# Fitting a nanobody to the loops of a DUF5776 domain

How do you get a grip on a surface made largely of polar loops? That was the problem on the DUF5776 domain-containing protein from Rummeliibacillus sp. TYF005, where the site mixed serines, asparagines and tyrosines with charged residues and a few hydrophobic ones on neighbouring helices. Polar groups give up water when buried, so they generally need well-placed partners in return.

All structures and effects on binding here came from computation, with no experiment behind them.

Target sequence: MNRRNAEKRLFDTPVKKSTSKDSPQVGTNTYYTTNPGKVKLLASCNLYTSVEFNDKTKSGLSYPKGTVFTVNGIKKSKNGVPRLIVSNGKFVLTANKEYVKKV

Starting nanobody (VHH): QVQLVESGGGLVQPGGSLRLSCVASGFTFSNSIMNWFRQAPGKEREFVAGVDFPTGKTYYADSVKGRFTVSRDDAKNTVYLQMNSLKPEDTGVYYCKREDLDGRPSLWGQGTQVTVSS

This is the structural model for those sequences.
């Protein structure tokens, strides 16, 4: 679950004791699980330096809808969420089919 | 275009109530944590309340527990903040923020002014 701990999501907005999530399950077929080759963004997306998506792993790069990436591989986060390896292995992109589309 | 639009703010007497709305356009909340923040004049923006959409769990700052309730209407693509027993210290601009769980950038609304004053 993709740094899916709600506590981590609320980290930059501390709330006592409950600042701290596992693991929403998304619906069937939500993610590419095998390398799609190339994807086009369906929405603006961040690139990350790790399969764990959080504020510390944001690369600072964000790309608009329509950008095409060549996918170098797939790896999973610690909670089993697939992620796309892009930019010759430098960065990580979401594999969520609502956000990216195989082309 | 993607955006969040807050509404429902206004002038209210101490002890009164307001209900704020945050309507999303161009996306759904399904992979989101939706938070309310507020900013009083001369202060930093502070967390008020939020909901983790995948799990349904809600969270509240200590200063608003028992007085504010966050809720959602998925069919209207809207998150609400019900504010009861309002105090002058609740005065500020209230913002809705989307934190995306799967790689979209954070998104802020424009804000809606809440003024609690006699």

Numbering runs sequentially along each chain, without an antibody scheme. Each variant was made from, and compared with, the baseline, meaning the best design up to that point.

## 1. p.Asn31Leu and p.Ile33Leu

In the binder's CDR1, Asn31 grazed target Asn96, Glu98 and Tyr99, while Ile33 had no lasting contact. Predicted binding deteriorated after the two mutations, and no reliable pose emerged. Leucine may have suited the polar surroundings of position 31 poorly, but the pair could not separate the effects.

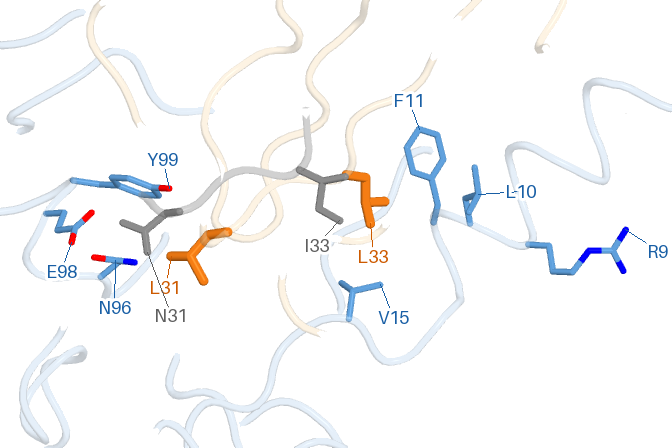
p.Asn31Leu and p.Ile33Leu with target Leu10, Asn96, Glu98 and Tyr99; old side chains are gray, new ones orange and target residues blue. These views use one predicted model apiece and draw its polar contacts as dashes; a bond that most other predictions lack is treated as absent in the text.

## 2. p.Ser106Asp

Ser106, in the binder's CDR3, only brushed target Lys58. Changing it to aspartate increased the predicted affinity. The pose adjusted and Asp106 formed a salt bridge with Lys58, so the likely gain was a marginal contact becoming a charge pair. This became the baseline.

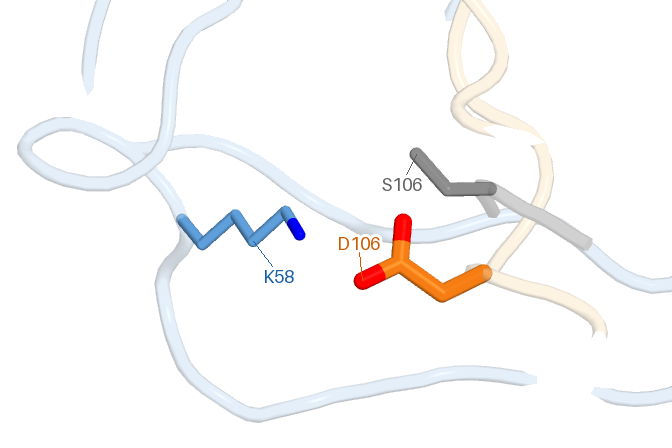
p.Ser106Asp with target Lys58.

## 3. p.Gly103Glu

Binder Gly103, in CDR3, made a backbone-to-backbone hydrogen bond with target Asn46. With glutamate, the predicted outcome was a large loss of affinity, and the complex could not be modelled with confidence. Such close main-chain pairing may have left no room for a side chain, or required backbone angles that glycine adopts most easily.

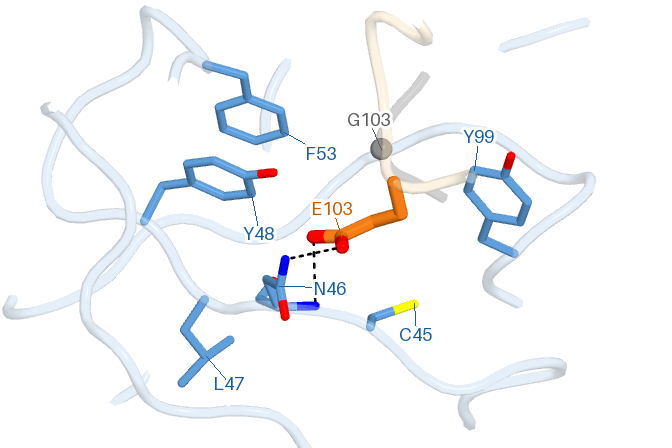
p.Gly103Glu with target Cys45, Asn46, Tyr48 and Phe53.

## 4. p.Glu99Leu

Glu99 of the binder's CDR3 had been near the like-charged target Asp55 in the starting design, but had no stable contact in this baseline. Modelled binding worsened with leucine, and the pose became uncertain. The contacts did not explain why, but simply removing the charge was no help.

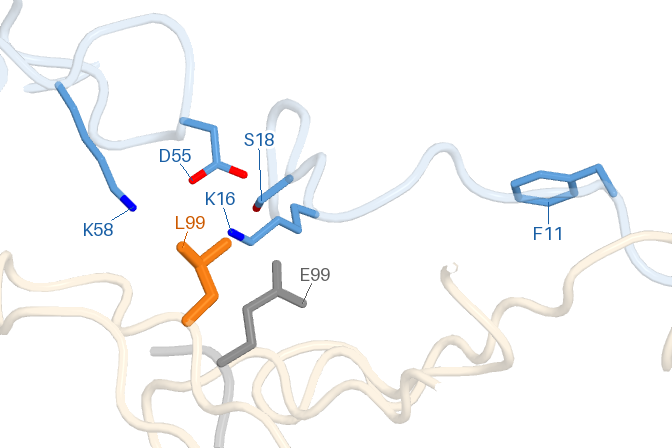
p.Glu99Leu with target Phe11, Asp55 and Lys58.

## 5. p.Pro105Thr

Binder Pro105, in CDR3, rested against target Ser44. The change to threonine raised the computed affinity. In a shifted pose, Thr105 hydrogen-bonded to Ser44 through both backbone and side chain, and packed against Ser44 and Cys45. Binder Arg104 also gained a backbone hydrogen bond to target Asn46.

Proline has no backbone NH, so threonine probably helped by extending the main-chain pairing while adding a hydroxyl. It joined Asp106 in the baseline.

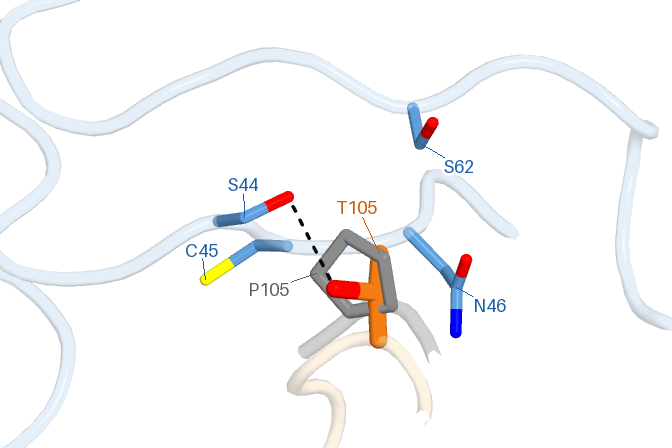
p.Pro105Thr with target Ser44, Cys45 and Asn46.

## 6. p.Leu101Tyr

Leu101, in the binder's CDR3, held no consistent contact in this baseline. For tyrosine, the prediction was essentially no change in affinity. The pose moved and the ring reached target Leu10, apparently without a net benefit, so the mutation was not kept.

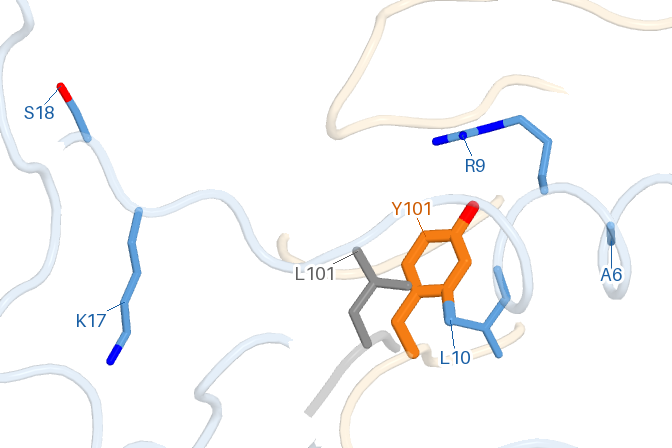
p.Leu101Tyr with target Ala6, Arg9 and Leu10.

## 7. p.Gly103Thr

Binder Gly103 still paired with the backbone of target Asn46. Predicted binding deteriorated sharply after the switch to threonine. The nanobody took a different pose, with Thr103 making no persistent contact. Since threonine is neutral, this pointed to size or backbone geometry as the shared problem with glutamate.

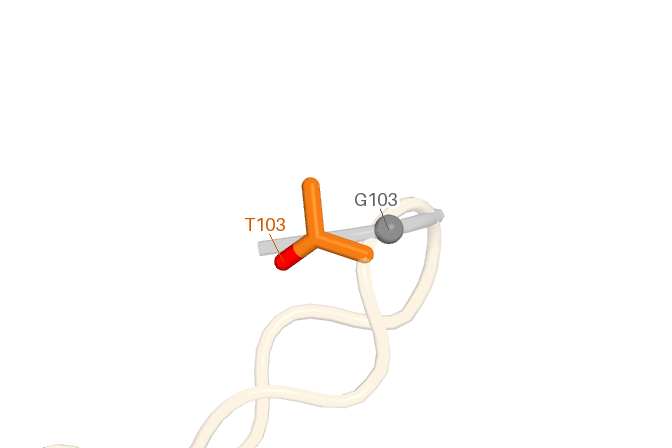
p.Gly103Thr, with the old binder laid onto the new pose and no target residue near enough to draw.

## 8. p.Glu99Leu and p.Arg104Gly

Binder Glu99 had no regular partner. Arg104, in CDR3, packed against target Ala43 and Tyr99, hydrogen-bonded to that tyrosine, and bonded through its backbone to Asn46. Together, the mutations greatly decreased the predicted affinity.

In a different pose, Gly104 retained only the Asn46 bond, and Leu99 found no partner. Losing the arginine's packing plausibly hurt, but Leu99 had already been unfavorable on an earlier baseline and could have contributed.

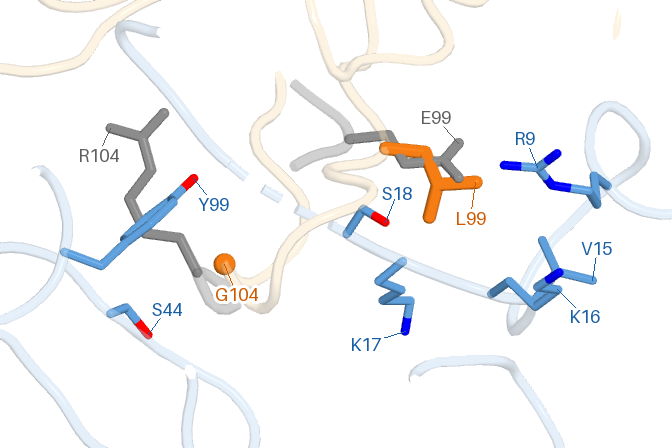
p.Glu99Leu and p.Arg104Gly with target residues including Lys16, Ser44 and Tyr99.

## 9. p.Asp102Ser and p.Gly103Asp

Binder Asp102 sat at the centre of a CDR3 contact network. It formed a salt bridge with target Arg83, hydrogen-bonded to Tyr31 and Asn96, packed against Tyr31 and Tyr99, and made a backbone hydrogen bond to Thr94. Next to it, Gly103 paired with target Asn46.

The predicted outcome for the pair was a large loss of affinity, with no dependable pose. Moving the carboxylate one position along did not preserve its role. Replacing Gly103 had been costly by itself, though, so the serine's share was unknown.

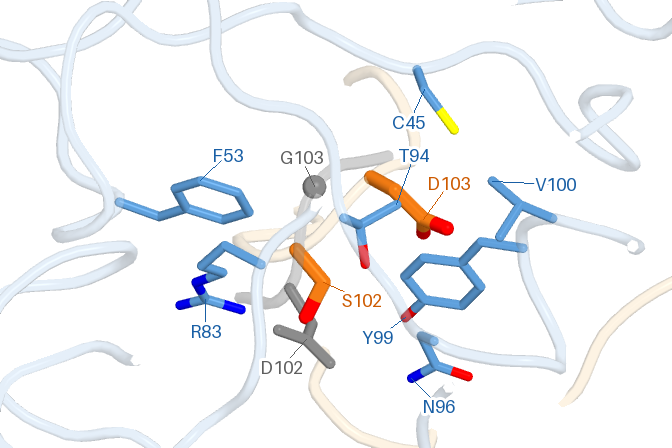
p.Asp102Ser and p.Gly103Asp, laid onto the earlier design's pose, with target Phe53, Arg83, Thr94 and Asn96.

## 10. p.Tyr59Gln and p.Asp102Ile

Tyr59, in the binder's CDR2, had no firm contact, whereas Asp102 engaged target Arg83 and the surrounding polar groups. Computed binding fell steeply after these mutations, leaving no credible pose. Isoleucine can supply neither a charge nor side-chain hydrogen bonds, which made it the likelier cause, although neither mutation was tested alone.

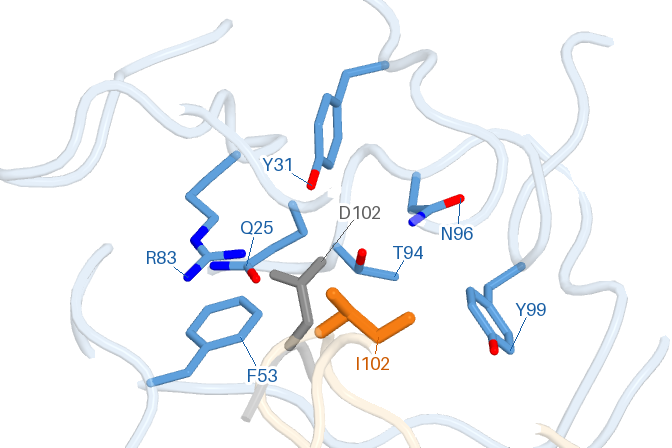
p.Asp102Ile with target Tyr31, Arg83, Asn96 and Tyr99.

## 11. p.Lys57Met and p.Asp100Met

Binder Lys57, in CDR2, made no sustained contact. Asp100, in CDR3, packed against target Tyr99 and hydrogen-bonded to it. The two methionines markedly decreased the predicted affinity, and the model did not settle on a pose. Replacing the carboxylate with a poor hydrogen-bond acceptor was a plausible reason, but an effect of Met57 could not be excluded.

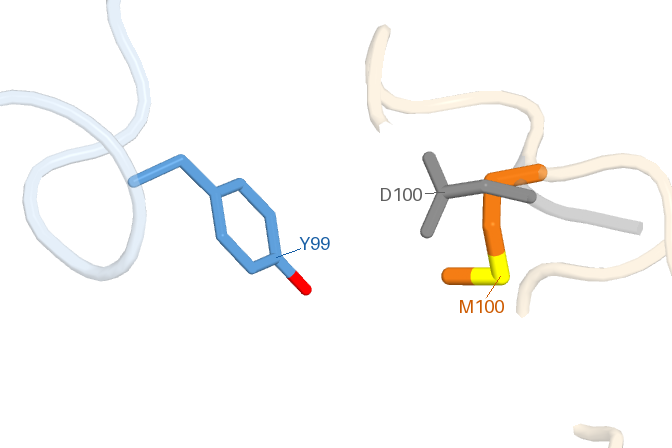
p.Asp100Met with target Tyr99.

## 12. p.Arg104Ser

Binder Arg104 lay against target Ala43 and Tyr99, with hydrogen bonds to Tyr99 and Asn46. For serine, the predicted outcome was a loss of affinity.

Ser104 kept the Asn46 bond and some Tyr99 packing, and bonded to the backbone of target Ser44. However, the pose shifted, binder Asp102 stopped packing against Tyr99, and binder Glu99 came close to the like-charged target Asp55. A small side chain may have supported the arrangement around Tyr99 less well.

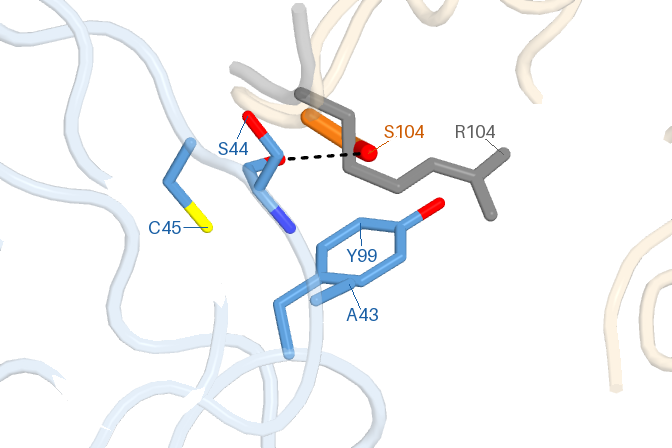
p.Arg104Ser with target Ala43, Ser44 and Tyr99.

## 13. p.Arg104Leu

This variant replaced the same binder arginine, the partner of target Ala43, Asn46 and Tyr99. Predicted binding remained comparable with leucine. In an adjusted pose, Leu104 kept the Asn46 backbone bond and Tyr99 packing, but lost the Ala43 contact and the hydrogen bond to Tyr99.

Binder Glu99 again approached target Asp55, yet this time Asp102 held its packing. Set beside serine, this suggested that bulk mattered more than positive charge at position 104. The baseline kept arginine.

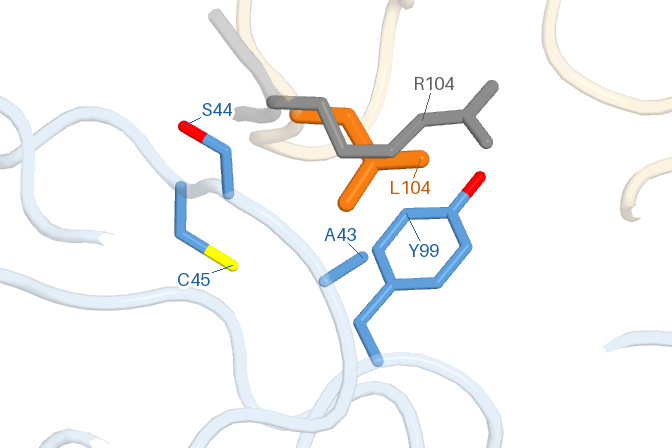
p.Arg104Leu with target Ala43, Ser44 and Tyr99.

## 14. p.Thr105Asn

Binder Thr105 hydrogen-bonded to target Ser44 and packed against Ser44 and Cys45. The change to asparagine lowered the modelled affinity. The pose shifted, and Asn105 kept the main-chain pairing and packing but traded the side-chain bond to Ser44 for bonds to target Ser62 and the Asn46 backbone. The new bonds apparently did not compensate, perhaps because threonine's compact, branched shape fitted better.

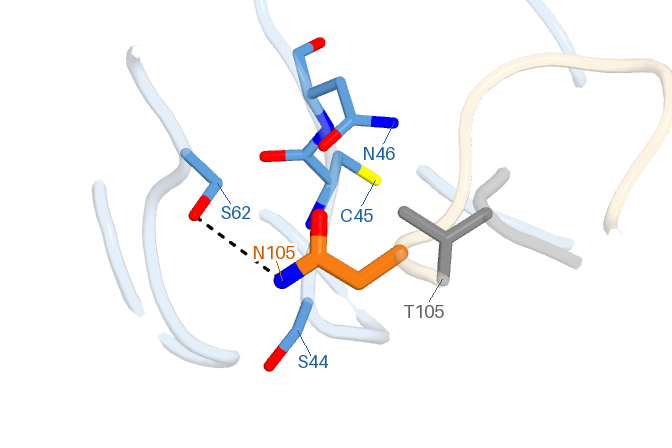
p.Thr105Asn with target Ser44, Cys45, Asn46 and Ser62.

## 15. p.Glu99Trp and p.Leu101Tyr

Neither Glu99 nor Leu101 of the binder had a stable contact in the baseline. The predicted outcome for this pair was a gain of affinity. As the pose shifted, Trp99 packed against target Phe11 and Asp55 and hydrogen-bonded to Asp55. Tyr101 packed against target Pro14, and binder framework residue Phe47 reached target Leu10.

Tyr101 alone had been neutral on this baseline, so Trp99 probably drove the gain, possibly with the tyrosine's help. Unlike leucine, tryptophan offers both a broad aromatic face and an NH for a carboxylate. Both mutations were carried forward.

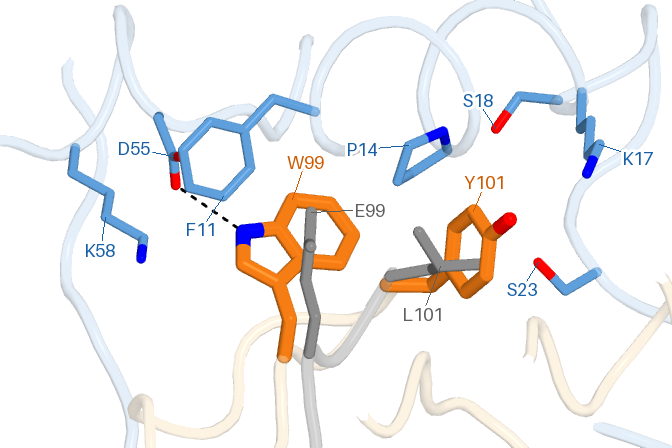
p.Glu99Trp and p.Leu101Tyr with target Phe11, Pro14 and Asp55.

## 16. p.Gly103Pro

In the new baseline, binder Gly103 retained its backbone bond with target Asn46. Predicted binding deteriorated severely with proline, and no trustworthy pose was found. Proline adds bulk, restricts the backbone and removes its NH, any of which could have disrupted the pairing.

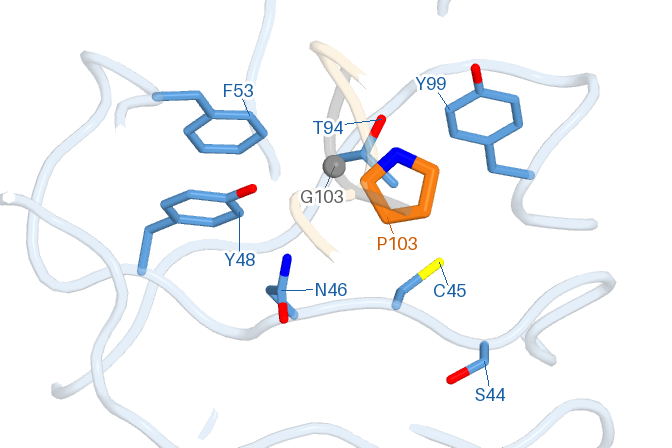
p.Gly103Pro, laid onto the earlier design's pose, with target Cys45, Asn46 and Phe53.

## 17. p.Tyr59Phe and p.Asp100Glu

Binder Tyr59 lightly touched target Leu10, while Asp100 packed against and hydrogen-bonded to target Tyr99. These mutations decreased the predicted affinity. The pose moved and Phe59 had no lasting contact, but Glu100 preserved the Tyr99 interactions. The contacts gave no clear explanation, and either the missing hydroxyl or the longer acid could have been responsible.

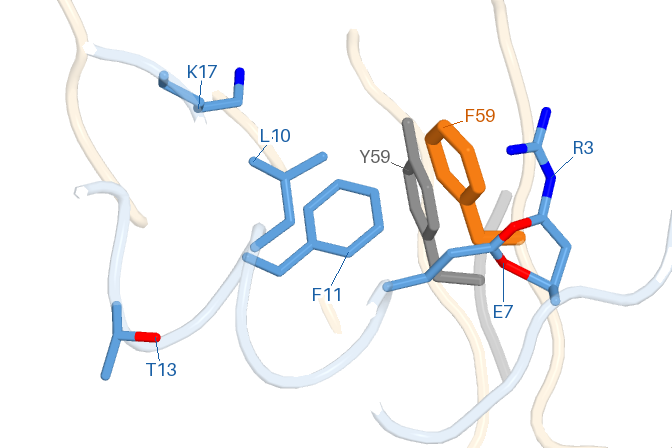
p.Tyr59Phe with target Glu7, Leu10 and Phe11.

## 18. p.Ile33Leu

Binder Ile33, in CDR1, remained without a regular target contact. For leucine, the prediction was no appreciable change in affinity. The pose shifted, but Leu33 found no partner either, and it was not kept. This cast suspicion on p.Asn31Leu in variant 1, although the baselines differed.

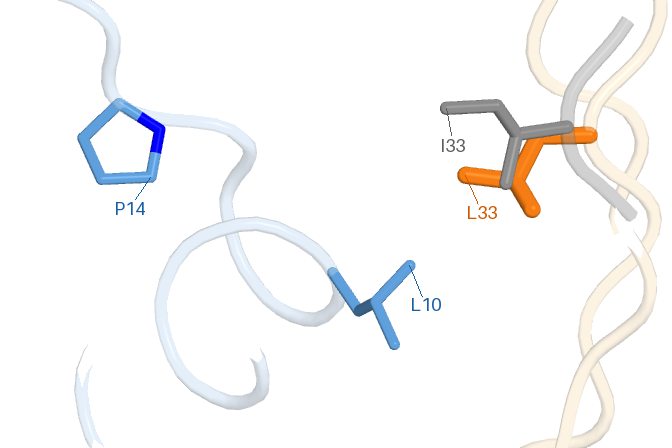
p.Ile33Leu with target Leu10 and Pro14.

## The best design and what the target favored

Variant 15 was the best overall, carrying p.Glu99Trp, p.Leu101Tyr, p.Pro105Thr and p.Ser106Asp. It was predicted to bind far better than the starting nanobody, with a confidently modelled interface.

Final sequence: QVQLVESGGGLVQPGGSLRLSCVASGFTFSNSIMNWFRQAPGKEREFVAGVDFPTGKTYYADSVKGRFTVSRDDAKNTVYLQMNSLKPEDTGVYYCKRWDYDGRTDLWGQGTQVTVSS

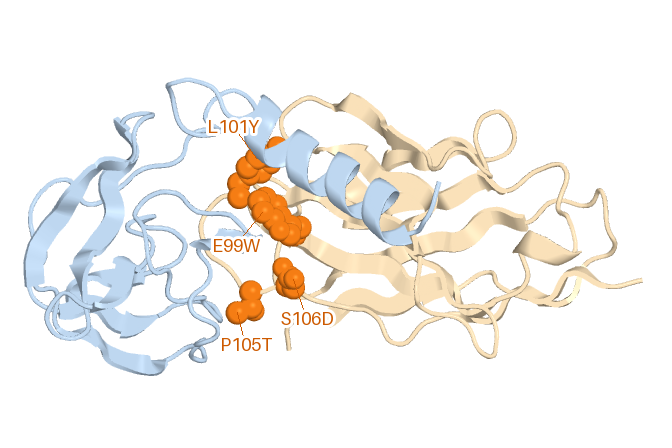
The whole final complex, with the target pale blue, the binder pale orange and side chains differing from the start as orange spheres.

The predictions favored an interface carried by CDR3, with its backbone paired along target Ser44 to Asn46. That called for glycine at binder position 103 and, among the residues tried, threonine at 105. Position 104 preferred a substantial side chain against target Tyr99, with arginine and leucine about equal.

The best model placed aspartates at binder position 106 for target Lys58, at 102 for Arg83, Tyr31 and Asn96, and at 100 for Tyr99. The case for the latter two rested on contacts and paired mutations only. Binder Asn31 added hydrogen bonds to target Asn29 and Tyr99.

Toward the helices, the predictions favored binder Trp99 against target Phe11 and Asp55, accompanied by Tyr101 against Pro14. Binder Asn35 and Phe47 packed against target Leu10, and Phe37 against Glu7.

They argued most strongly against replacing binder Gly103, and also against shrinking residue 104, putting leucine at 99, or trading the aspartates at 100 and 102 for nonpolar side chains.